# Side-chain replacements in a minibinder for a DUF7662 protein

Our target was a DUF7662 domain-containing protein from Bacillaceae.

Target sequence: MNNQKGVDIQGSIFAGNGDVSPCEFLEMFKSFIRQHGWHFEGKAIAIEENGDFVKEYAAYHGKYIKLYDYLLQKRRSYSVLTLSFQELENILQFHLPKSAYKYGAWWSNESSGTHSHAYSWLNSGWKTSRIILGESVDFIRNEPEPK

Starting minibinder: SKKKLNKLADELAKELIKKHKELSRKEFKKYAMVNAVRVARRFVGDDEDALEKVQDLAYDFLHEYDKNEDSKVIDKLVEEFVKLLKKYLEKFVN

This is the structural model for those sequences.
Amino acid sequence: MNNQKGVDIQGSIFAGNGDVSPCEFLEMFKSFIRQHGWHFEGKAIAIEENGDFVKEYAAYHGKYIKLYDYLLQKRRSYSVLTLSFQELENILQFHLPKSAYKYGAWWSNESSGTHSHAYSWLNSGWKTSRIILGESVDFIRNEPEPK
Amino acid sequence: SKKKLNKLADELAKELIKKHKELSRKEFKKYAMVNAVRVARRFVGDDEDALEKVQDLAYDFLHEYDKNEDSKVIDKLVEEFVKLLKKYLEKFVN
């Protein structure tokens, strides 16, 4: 099945002066990749000058951006956040897909490229927990990672 | 093209039929989703709505897969899944 070859990219990107915004970079990079008919699977993670990860969040740029932004804003105020499916759809301004209503697997904290929607909560520093399909989802804030 | 879609769909079906006999059930489920999405991307690109529909079809297939252990039943489920996937992807071919 896998007859196509691709490129695996490894490295870090720094500006000559100032910071590189992971969200702005990812948006621009994905646009460039799309112009060539290509696809990018991966993350843009903020790093400090010494290469350590900035722990607050990773970049996300996709369909579920409004959920990402909402969860990122709520990190300071909540360690657990329960959202109904209607609240989620109000935040998103569109209906969740059929699989979100039918299968707990859609809500999995899997970080593979096939669960790109999961990056909307994972990259904002949250994990799903108790899922009541069609009703509600619990989001649990990740604790700060040790150095 | 429709010819390219038919070729990739047939290849996907053959690989899934082969792989469910070789991989653990957990590994196969991941393999199936990854490769279905990969095939779909060749026709829909970064259209996230279309990719989510492909994921819906794959989740429906994997739900049925979870209920069955008979290799011949799984072969038929794979063939039905790829048929549905191909039918959906035809919308994106000239």

Every structure and binding effect here is a computer prediction, and none was measured.

## Trial 1: position 52

Owing to glutamine in place of the binder's Glu52, the complex was predicted to weaken sharply. From the third helix, the glutamate had nestled against the target's Lys63, Tyr64 and Pro97, forming a salt bridge to the lysine and a hydrogen bond to the tyrosine. Glutamine is similar in shape but neutral, and it left the binder without a reliable placement, so the charge probably mattered. The starting design remained our baseline.

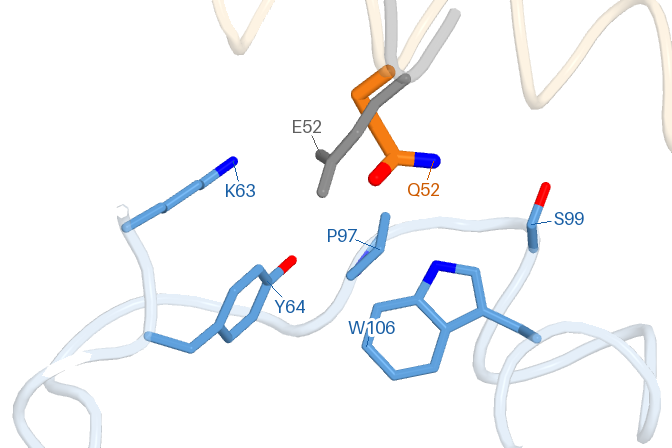
Glutamine (orange) in place of Glu52 (gray), with target residues including Lys63, Tyr64 and Pro97 in blue. Throughout, dashed lines are the polar contacts of just the one model drawn; the text follows the consensus of the predictions, so the two can differ.

## Trial 2: position 52

For binding to the target, asparagine in place of Glu52 was predicted to be very harmful. This amide is both neutral and shorter, and again no convincing complex emerged. The shared loss of charge could explain both results.

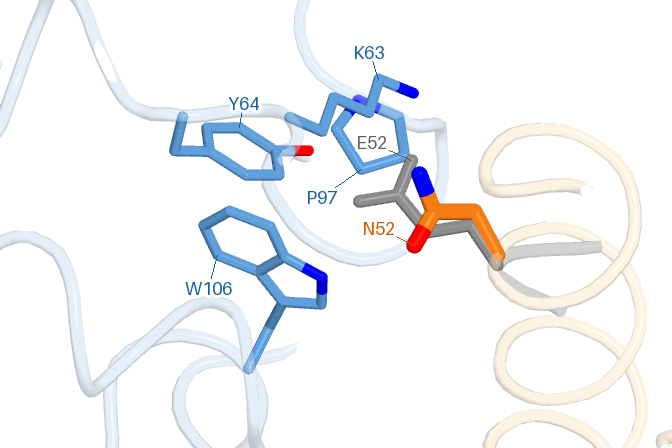
Asparagine in place of Glu52, laid onto the earlier pose near the target's Lys63, Tyr64 and Pro97.

## Trial 3: position 41

With leucine in place of Arg41, predicted binding was looser than the baseline's. That arginine, on the binder's second helix, had leaned against the target's His39 and hydrogen-bonded to it. Leucine's side chain cannot make such a bond, which may be why the docking became uncertain.

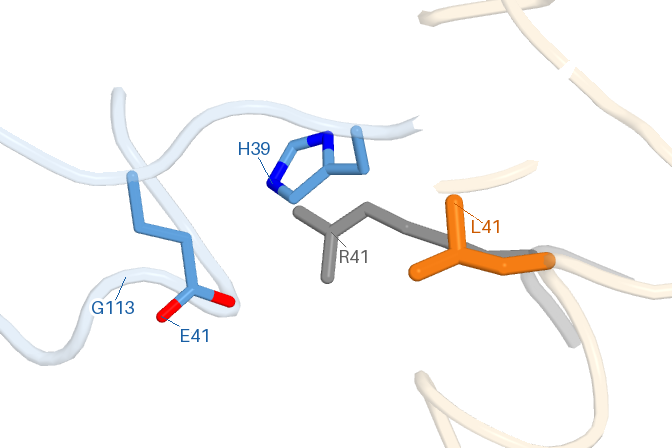
Leucine in place of Arg41, near the target's His39, Glu41 and Gly113.

## Trial 4: position 56

Owing to isoleucine in place of Asp56, the modelled complex weakened greatly and lost its defined arrangement. One helical turn beyond Glu52, the aspartate had touched the target's Lys98 and hydrogen-bonded to both the backbone and side chain of Ser99. A branched hydrocarbon would presumably leave those polar groups unsatisfied.

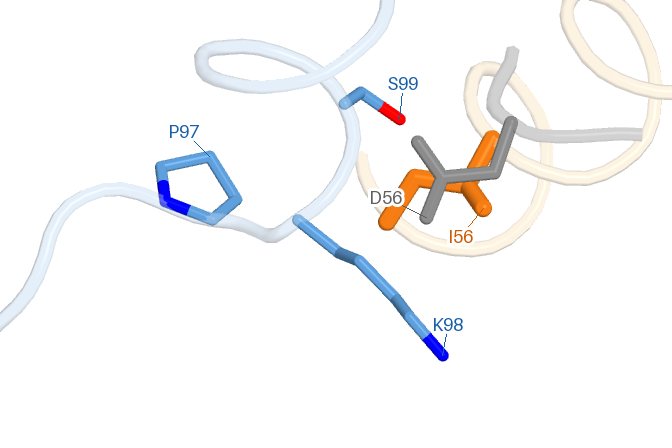
Isoleucine in place of Asp56, beside the target's Pro97, Lys98 and Ser99.

## Trial 5: position 49

For predicted binding, histidine in place of Asp49 was severely harmful. The aspartate had supplied a second salt bridge to the target's Lys63, whereas the variant could not be placed with confidence. Histidine is mostly neutral, so I infer that this lysine favored having two acidic partners.

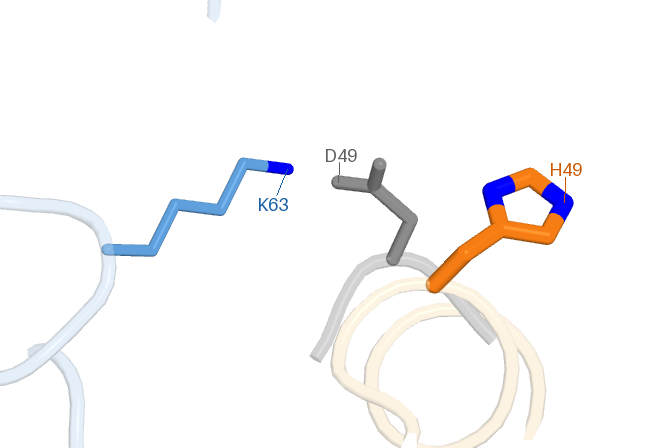
Histidine in place of Asp49, beside the target's Lys63.

## Trial 6: positions 48 and 56

With aspartate in place of Glu48 and histidine in place of Asp56, the binder was expected to hold far more loosely than the baseline, and its position was unresolved. Glu48 had rested against the target's Gly62 and Lys63, hydrogen-bonding to the lysine's backbone. A shorter acid might not reach, and histidine might disrupt the bonds to the target's Ser99, but we could not apportion the blame.

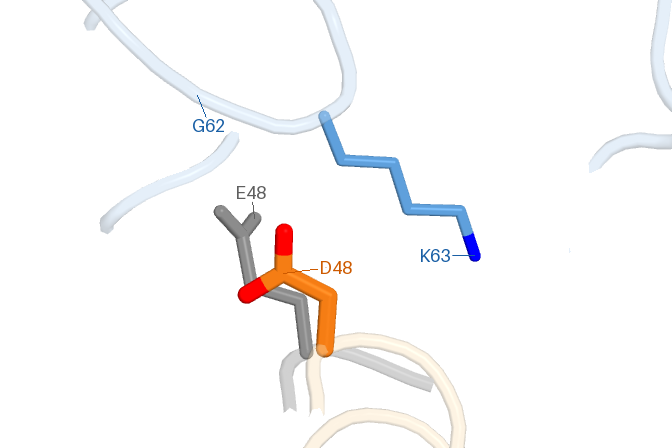
Aspartate in place of Glu48, laid onto the earlier pose near the target's Gly62 and Lys63.

## Trial 7: position 59

Owing to phenylalanine in place of Tyr59, the complex was predicted to strengthen. Both rings sat against the target's Ser99, Tyr103, Ala105 and Trp106, but removing the hydroxyl cost a hydrogen bond to its His115. Perhaps that bond had not repaid the cost of burying a polar group in these largely hydrophobic surroundings. This became the baseline.

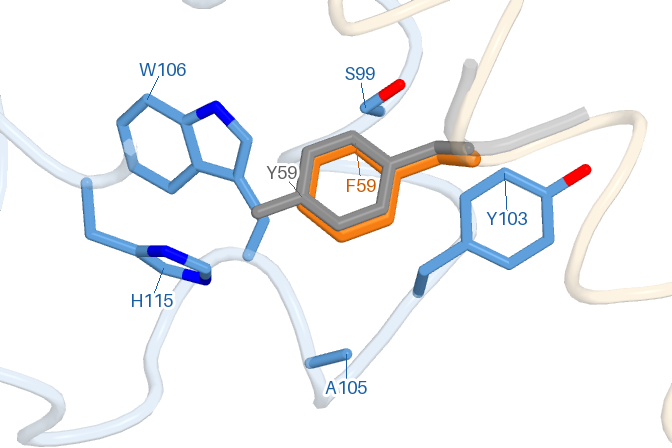
Phenylalanine in place of Tyr59, among the target's Ser99, Tyr103, Ala105, Trp106 and His115.

## Trial 8: position 54

For binding to the target, isoleucine in place of Val54 was computed to be inconsequential. Neither side chain made lasting contact with the target from this spot on the third helix. Elsewhere, the binder's Val37 lost touch with the target's Thr114 at no evident cost. We kept valine.

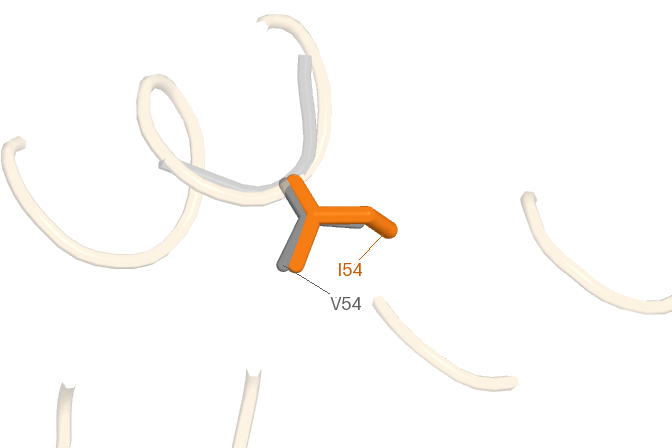
Isoleucine in place of Val54, with no target residue near enough to draw.

## Trial 9: position 63

With leucine in place of the binder's His63, modelled binding fell below the baseline's. Histidine had lain against the target's Tyr103, and leucine did not maintain that contact, suggesting that a flat ring suited the tyrosine better. The binder's Lys53 also moved away from the like-charged target Lys98, but any relief was apparently insufficient.

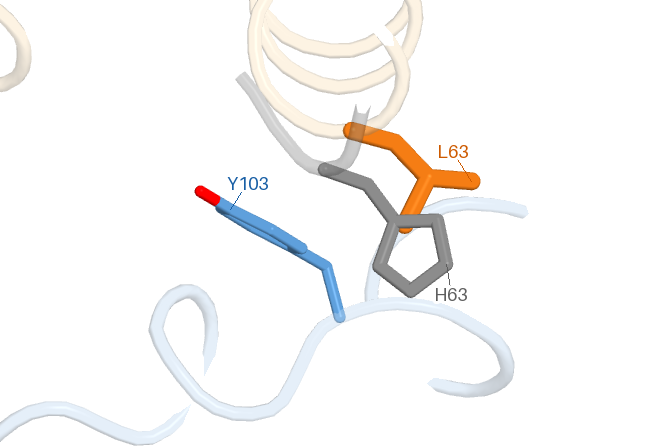
Leucine in place of His63, near the target's Tyr103.

## Trial 10: positions 34 and 57

Owing to leucine in place of Val34 together with lysine in place of Leu57, the predicted complex strengthened. Leucine met the target's Thr114, as valine had, while neither residue at 57 engaged the target steadily. The binder's Phe59 gained contact with the target's His115, its Val37 left Thr114, and its Lys53 drew away from the target's Lys98. A subtle repositioning may have helped, though neither replacement could be credited alone. Both entered the baseline.

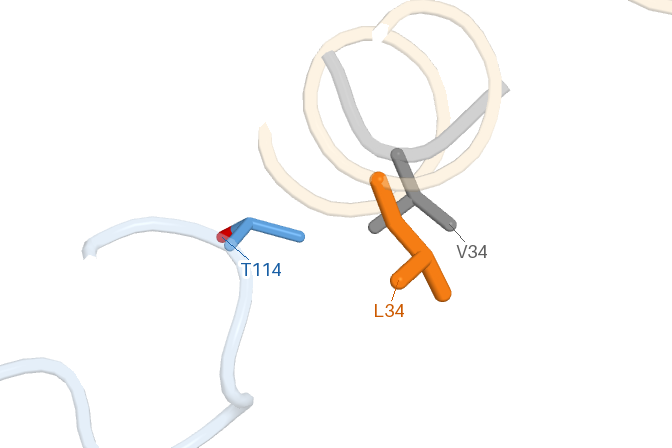
Leucine in place of Val34, beside the target's Thr114.

## Trial 11: positions 34 and 48

For predicted binding, serine in place of Leu34 and tyrosine in place of Glu48 together made little difference. Serine lost contact with the target's Thr114, while tyrosine still covered its Gly62 and Lys63 without the backbone hydrogen bond. The binder's Gln55 lost a bond to the Thr114 backbone, and its Phe59 left the target's His115. A new salt bridge from binder Lys26 to target Glu110 may have compensated. The baseline stood.

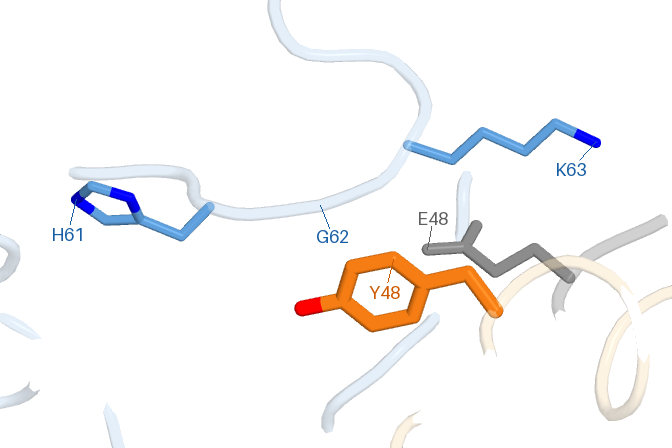
Tyrosine in place of Glu48, near the target's His61, Gly62 and Lys63.

## Trial 12: position 52

With asparagine in place of Glu52, now in the updated binder, predicted binding was far looser than the baseline's. Once more there was no dependable docking. The gains elsewhere apparently could not cover for the glutamate's bonds to the target's Lys63 and Tyr64.

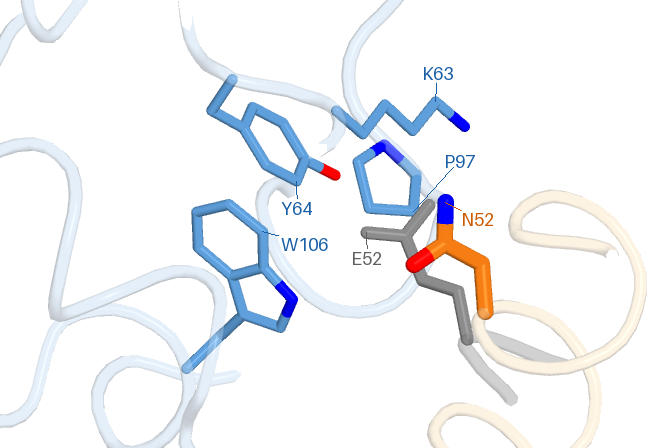
Asparagine in place of Glu52, near the target's Lys63, Tyr64 and Pro97.

## Trial 13: position 56

Owing to glutamine in place of Asp56, the complex was predicted to weaken drastically, with no settled orientation. In this baseline, aspartate still hydrogen-bonded to the target's Ser99. Glutamine can form hydrogen bonds too, so polarity alone seemed inadequate. Like isoleucine and histidine, it lacks aspartate's combination of short reach and negative charge.

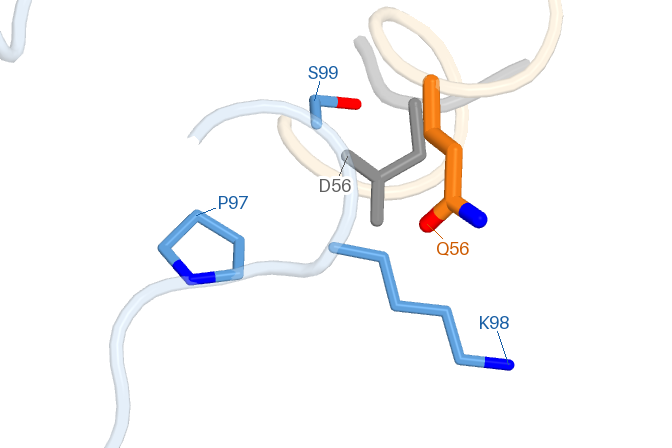
Glutamine in place of Asp56, beside the target's Pro97, Lys98 and Ser99.

## Trial 14: position 37

For binding to the target, phenylalanine in place of Val37 was predicted to be highly beneficial. Valine, on the second helix, had no longer been reaching the target's Thr114, but the larger ring did. The binder's Arg41 gained a hydrogen bond to the target's Gly113 backbone, and its Gln55 gained one to the target's Trp106. Although binder Leu34 left Thr114 and Phe59 left target His115, the ring plausibly seated this loop more snugly. We carried it forward.

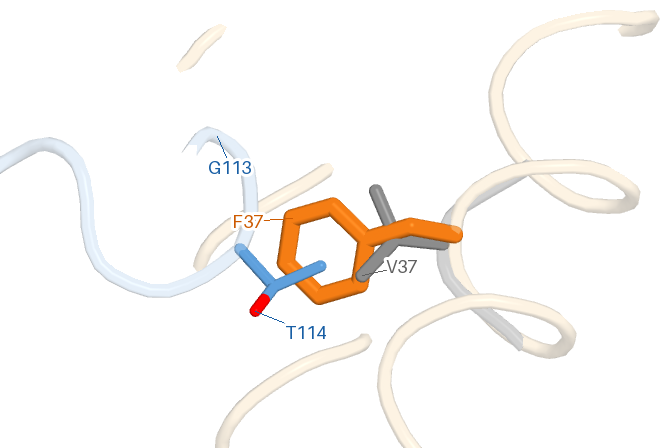
Phenylalanine in place of Val37 near the target's Gly113 and Thr114, with the old binder laid onto the new pose.

## Trial 15: position 37

With lysine in place of Phe37, the binder was expected to be much looser than the baseline. Lysine traded the ring's packing for a hydrogen bond to the target's Thr114 backbone. The binder's Lys30 and Leu34 now touched that threonine, and its Gln55 bonded to the target's His117. However, Gln55 lost its bonds to Trp106 and Thr114, and Arg41 lost its bond to Gly113. A flexible, charged chain seemed a poor substitute for the ring, so phenylalanine stayed.

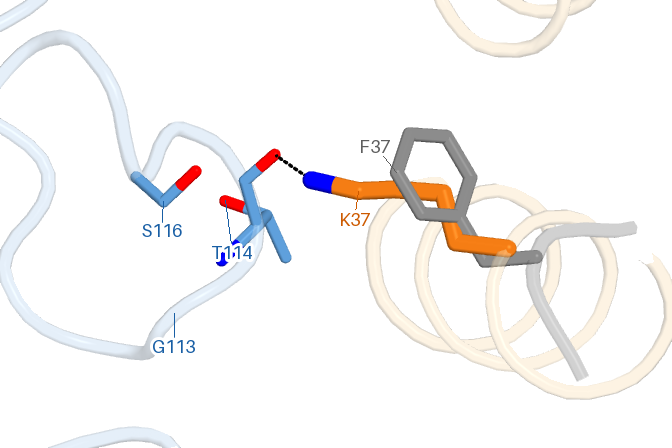
Lysine in place of Phe37, near the target's Gly113, Thr114 and Ser116.

## What the target favored

The best design came from trial 14 and carried Leu34, Phe37, Lys57 and Phe59. Its interface was modelled confidently, with predicted binding far stronger than at the start.

Final minibinder: SKKKLNKLADELAKELIKKHKELSRKEFKKYAMLNAFRVARRFVGDDEDALEKVQDKAFDFLHEYDKNEDSKVIDKLVEEFVKLLKKYLEKFVN

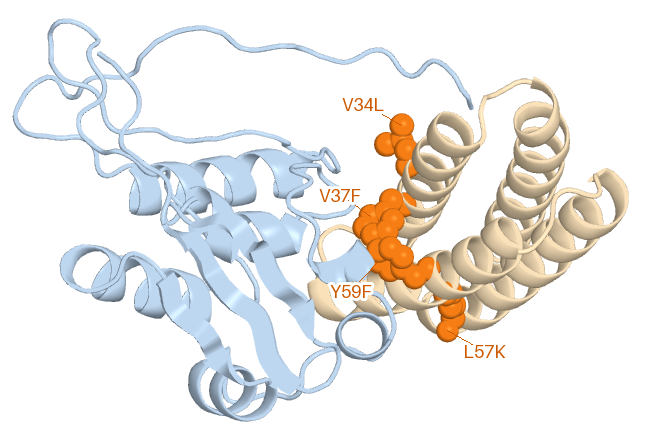
The final complex, with the target in pale blue, the binder in pale orange and the changed side chains as orange spheres.

The predictions favored acids along the binder's third helix: Asp49 and Glu52 facing the target's Lys63, and a short Asp56 at its Ser99. They also favored rings: binder Phe37 against target Thr114, Phe59 beside target Tyr103, Ala105 and Trp106, and His63 against Tyr103. The binder's Arg41 appeared useful for reaching the target's His39 and Gly113.

Binder Gln55 hydrogen-bonded to the target, and Asp60 formed salt bridges with its Lys98 and Lys102, but neither position was varied. Positions 34, 48 and 54 showed some tolerance, although the first two were only tested in pairs of replacements.

On these predictions, avoid removing the charge at binder positions 49, 52 or 56, even with a similar amide, and avoid leucine at 41 or 63 and lysine at 37.